Nanobody recognition of a Sphingomonas TonB C-terminal domain-containing protein

The target was a TonB C-terminal domain-containing protein from Sphingomonas, or possibly one domain of it: MRYRILPAALIAIASAQPALARHHARPPQPAEDPASWLGAMDYPPAAMRMAEQGDVAVTLAVDEQGRVTGCRIEHSSGFADLDAGTCLRLSRRAHFQPAIDAQGQPTAGVYPRTVRWRLPG

The starting binder was a nanobody (VHH): EVQLVESGGGLVQPGGSLRLSCAASGRTSSTLAMAWFRQAPGQEREFVAGIYLSSGNTLYADSVRGRFTNSRDNSKNTLYLQMNSLRAEDTAVYYCAASQWLLRGGIKGGDYYDYWGQGTLVTVSS

The site comprised target strand residues, chiefly Thr69 to Ile73, a helical face bearing Ala80, Asp83, Ala84, Cys87 and Ser91, and loop residues including Ser76 and Phe79. The binder's CDR3 paired with the strand through backbone hydrogen bonds, while CDR1 lay against the helix and loop.

All structures and binding outcomes here were predicted by computer, and none was measured. Each design was made from, and compared with, the best so far, called the template. Residues are numbered sequentially along each chain, without an antibody numbering scheme.

1. Ser54Val + Arg104Asp was predicted to impair binding severely. Binder Ser54, in CDR2, had only grazed target Ala84 and Leu88. Arg104, in CDR3, had rested against target Thr69, paired with its backbone and hydrogen-bonded to the backbone of Ser91. The variant could not be placed reliably. Aspartate cannot replace arginine's long hydrogen-bond donor, although the two substitutions were not separated.

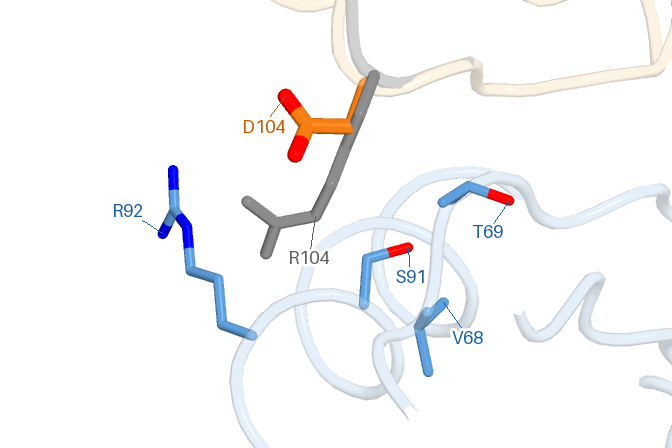
Arg104Asp is shown with the old side chain in gray, the new one in orange, and target Val68, Thr69, Ser91 and Arg92 in blue. Throughout, dashed lines are the polar contacts of just the one model drawn; the description keeps to bonds found in a majority of the models.

2. Ser29Asn + Gln100Ser gave a design expected to bind far more weakly than the template. Binder Ser29, in CDR1, had hydrogen-bonded to target Ser76 and touched Phe79 and Ala80, while Gln100, in CDR3, had bonded to the backbone of target Ile73. No dependable complex emerged, and either substitution could have been responsible.

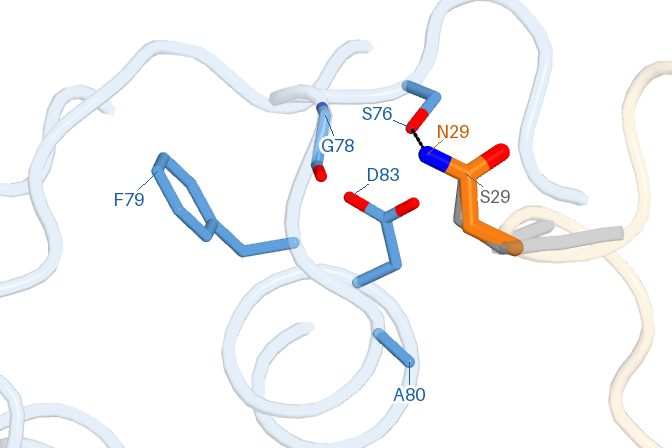
Ser29Asn is shown with target Ser76, Gly78, Phe79, Ala80 and Asp83.

3. Against the template, Ser29Arg lost on predicted binding. The arginine met target Gly78 but gave up serine's contacts with Ser76, Phe79 and Ala80. Binder Ser30 also lost its hydrogen bond to target Asp83, and binder Leu32 its contact with target Cys87, although binder Gln100 gained a bond to target Arg72. The long side chain probably disturbed the seating of CDR1.

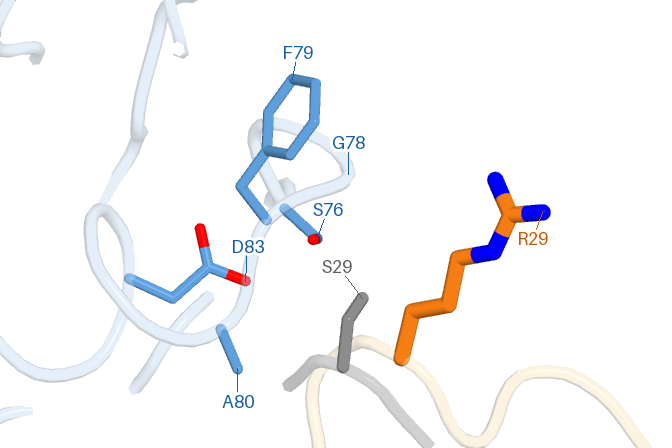
Ser29Arg is shown beside target Ser76, Gly78, Phe79, Ala80 and Asp83.

4. Gln100Glu + Arg104Ser greatly impaired modelled binding. These two CDR3 residues had paired with opposite ends of the target strand, at Ile73 and Thr69, and the variant had no well-defined binding mode. As in design 1, removal of the arginine was a plausible cause, but the new charge at binder position 100 might also have mattered.

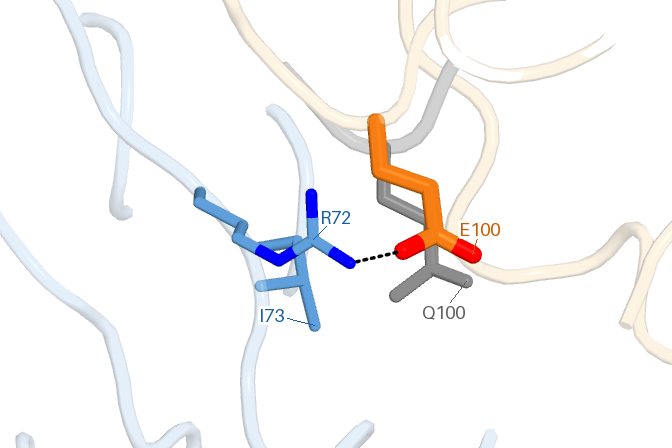
Gln100Glu is shown with target Arg72 and Ile73.

5. With Asp114Ser, the binder was predicted to bind much more weakly than the template. Its Asp114, in CDR3, had formed a salt bridge with target Arg72, which a neutral serine cannot supply. The variant's position on the target was uncertain, suggesting that the charge pair helped to anchor the loop.

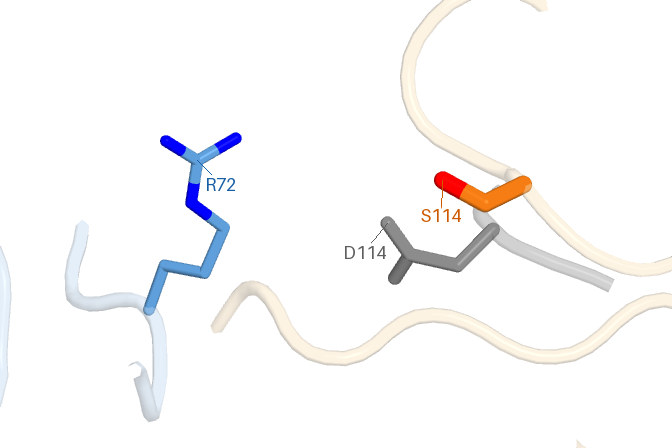
Asp114Ser is shown with target Arg72.

6. Against the template, Gln100Leu + Gly109Asp won on predicted binding. Binder Leu100 kept the backbone pairing with target Ile73 and exchanged glutamine's additional hydrogen bond for contact with target Arg72, whose aliphatic stem can accommodate a nonpolar neighbour. Position 109, also in CDR3, made no persistent target contact before or after. The contacts pointed to leucine, but no design isolated it. Both substitutions entered the template.

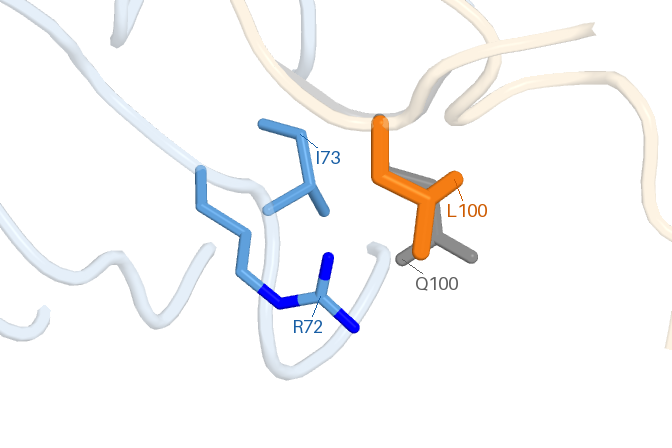
Gln100Leu is shown with target Arg72 and Ile73.

7. Trp101Ala was computed to weaken binding greatly. The binder's CDR3 tryptophan had covered target Ala61, Gly70, Cys71 and Arg72, and no trustworthy arrangement was found for the alanine variant. Small residues leave a strand surface open to a broad ring, and a methyl group presumably covered too little of it.

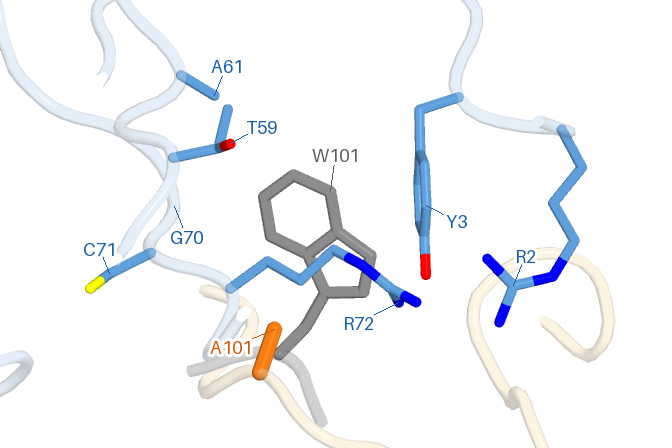
Trp101Ala is laid onto the earlier design's pose, with target residues including Ala61, Gly70, Cys71 and Arg72.

8. Tyr112Phe produced a binder expected to hold far more weakly than the template. Tyr112, in CDR3, had leaned against target Tyr3, outside the main site, whereas phenylalanine found no lasting contact. Only a hydroxyl group was removed, and the contacts did not fully explain so large an effect.

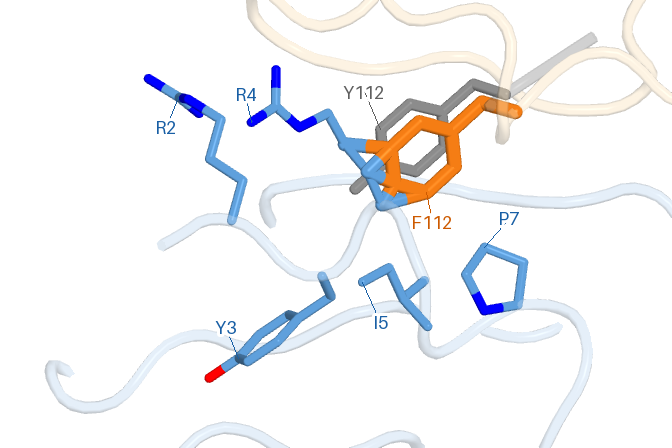
Tyr112Phe is shown with target Arg2, Tyr3, Arg4, Ile5 and Pro7.

9. Compared with the template, Asp114Ala lost heavily on predicted binding. It removed the binder's salt-bridge partner for target Arg72, and the complex could not be modelled with confidence. Since serine had fared similarly, the requirement appeared to be the carboxylate, with polarity alone insufficient.

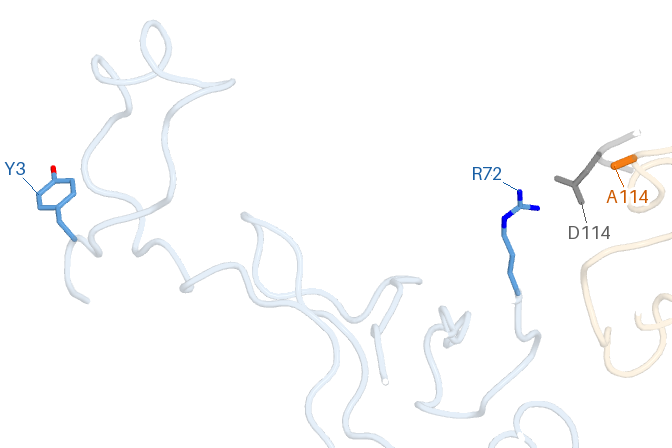
Asp114Ala is shown with target Tyr3 and Arg72.

10. Ser29Pro + Asp111Phe sharply reduced computed binding. Binder Ser29 had bonded to target Ser76 and touched Ala80, while Asp111, in CDR3, had no regular partner on the target. The variant found no convincing placement. Proline removes the hydroxyl and constrains the backbone, which may have unsettled CDR1, but a contribution from the phenylalanine could not be excluded.

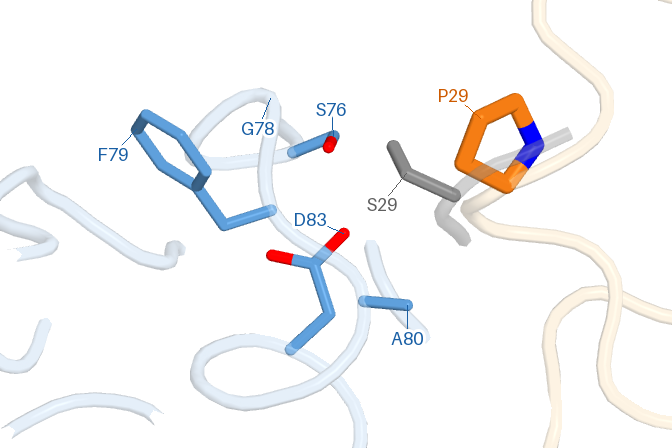
Ser29Pro is shown with target Ser76, Gly78, Phe79, Ala80 and Asp83.

11. The Tyr112Trp design was predicted to bind far less strongly than the template. Like phenylalanine, tryptophan failed to maintain the binder's contact with target Tyr3. Both a smaller and a larger aromatic residue had now fallen short, suggesting that tyrosine's particular shape or hydroxyl mattered, perhaps to the conformation of CDR3.

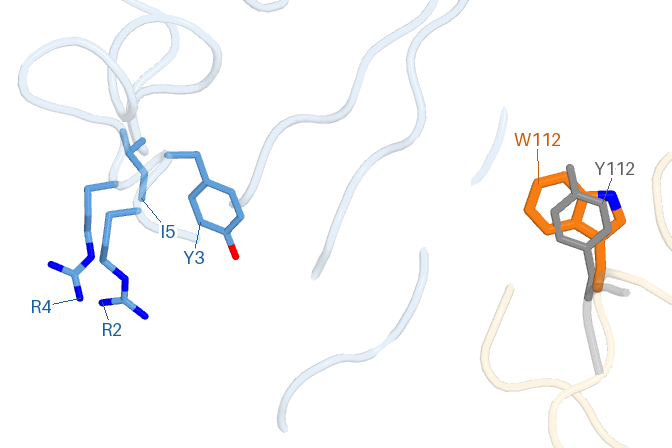
Tyr112Trp is shown with target Arg2, Tyr3, Arg4 and Ile5.

12. Against the template, Asp111Gly roughly tied on predicted binding. Neither residue at this binder position engaged the target consistently, and the template was retained. The aspartate thus seemed dispensable, which cast more suspicion on proline in design 10, although tolerance of glycine need not extend to phenylalanine.

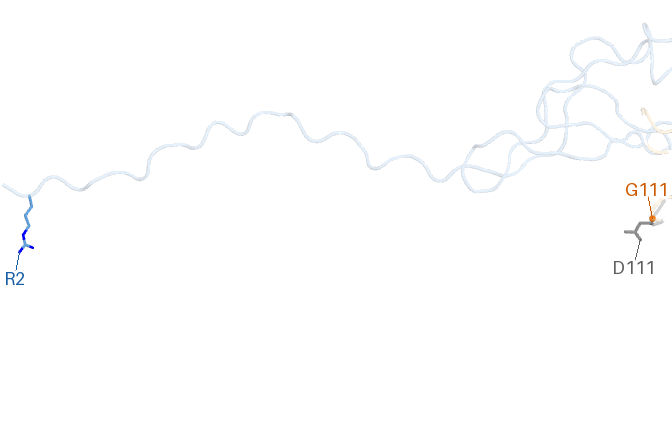
Asp111Gly is shown with target Arg2.

13. Leu102Trp was predicted to improve binding. The CDR3 leucine had touched target Cys87 and Leu88. Tryptophan instead lay against target Thr69, Gly70 and Ser91, preserving the backbone pairing with Cys71. Binder Arg104 regained a hydrogen bond to the backbone of target Ser91, while binder Ser30 lost bonds to target Ser76 and Asp83. The broad indole, spanning strand and helix, apparently outweighed those losses. This design became the template.

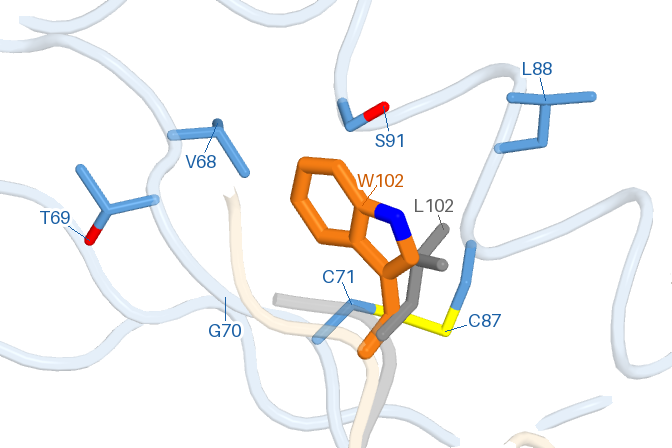
Leu102Trp is shown with target Val68, Thr69, Gly70, Cys71, Cys87, Leu88 and Ser91.

14. Trp102Thr gave a binder with much weaker expected binding than the template. The ring that had covered target Thr69, Gly70 and Ser91 was gone, and no reliable bound geometry remained. The order of tryptophan, then leucine, then threonine suggested that this binder position rewarded a large nonpolar surface.

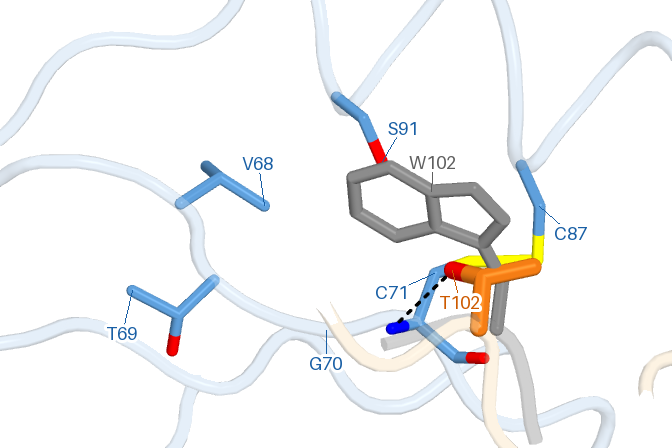
Trp102Thr is shown with target Val68, Thr69, Gly70, Cys71, Cys87 and Ser91.

15. Against the template, Ser29Asp + Leu32Phe lost by a wide margin on modelled binding. Binder Asp29 still touched target Ala80, but lost Ser76 and Phe79 and sat near the like charge of target Asp83. Phe32, in CDR1, kept leucine's contacts with target Ile73, Ala84 and Cys87. Binder Ser30 recovered its bond to target Asp83, and binder Trp101 and Trp102 reached target Ala61 and Cys87 respectively, yet these gains did not compensate. Charge repulsion was a reasonable explanation, although the larger residue at position 32 was never tested alone.

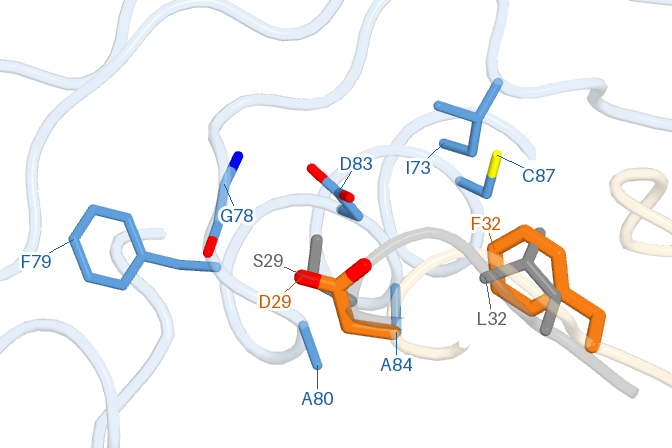
Ser29Asp + Leu32Phe is shown with target residues including Ile73, Phe79, Ala80, Asp83, Ala84 and Cys87.

The best overall was design 13, carrying Gln100Leu + Leu102Trp + Gly109Asp. It was predicted to bind far better than the starting nanobody, and its interface was modelled with confidence. Its sequence was: EVQLVESGGGLVQPGGSLRLSCAASGRTSSTLAMAWFRQAPGQEREFVAGIYLSSGNTLYADSVRGRFTNSRDNSKNTLYLQMNSLRAEDTAVYYCAASLWWLRGGIKDGDYYDYWGQGTLVTVSS

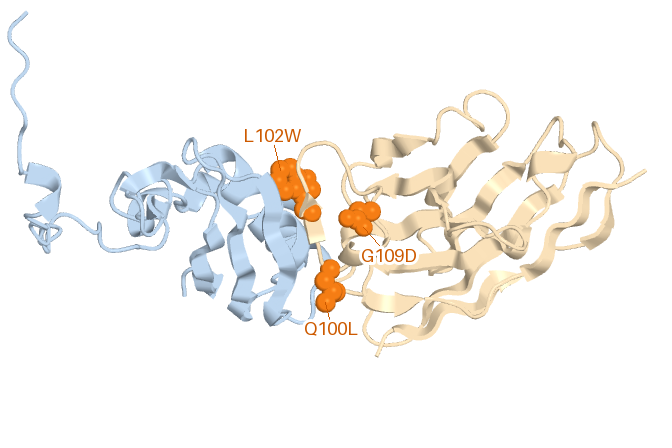
The whole final complex is shown with the target in pale blue, the binder in pale orange, and side chains that differ from the start as orange spheres.

The predictions favored a binder whose CDR3 backbone paired with target Ile73, Cys71 and Thr69 through positions 100, 102 and 104. Along that segment they favored tryptophan at 101 over the strand and tryptophan at 102 between strand and helix. Leucine at 100 and arginine at 104 were also preferred, on the evidence of paired substitutions only. Binder Asp114 supplied the negative charge facing target Arg72, and binder Tyr112 was preferred to either other aromatic residue tried. In CDR1, the favored arrangement kept a small hydrogen-bonding serine at 29 and leucine at 32 against the target helix. The changes to avoid in the binder were small side chains at 101 or 102, neutral ones at 114, replacement of Tyr112 and probably Arg104, and bulk at 29, where proline and negative charge were also suspect.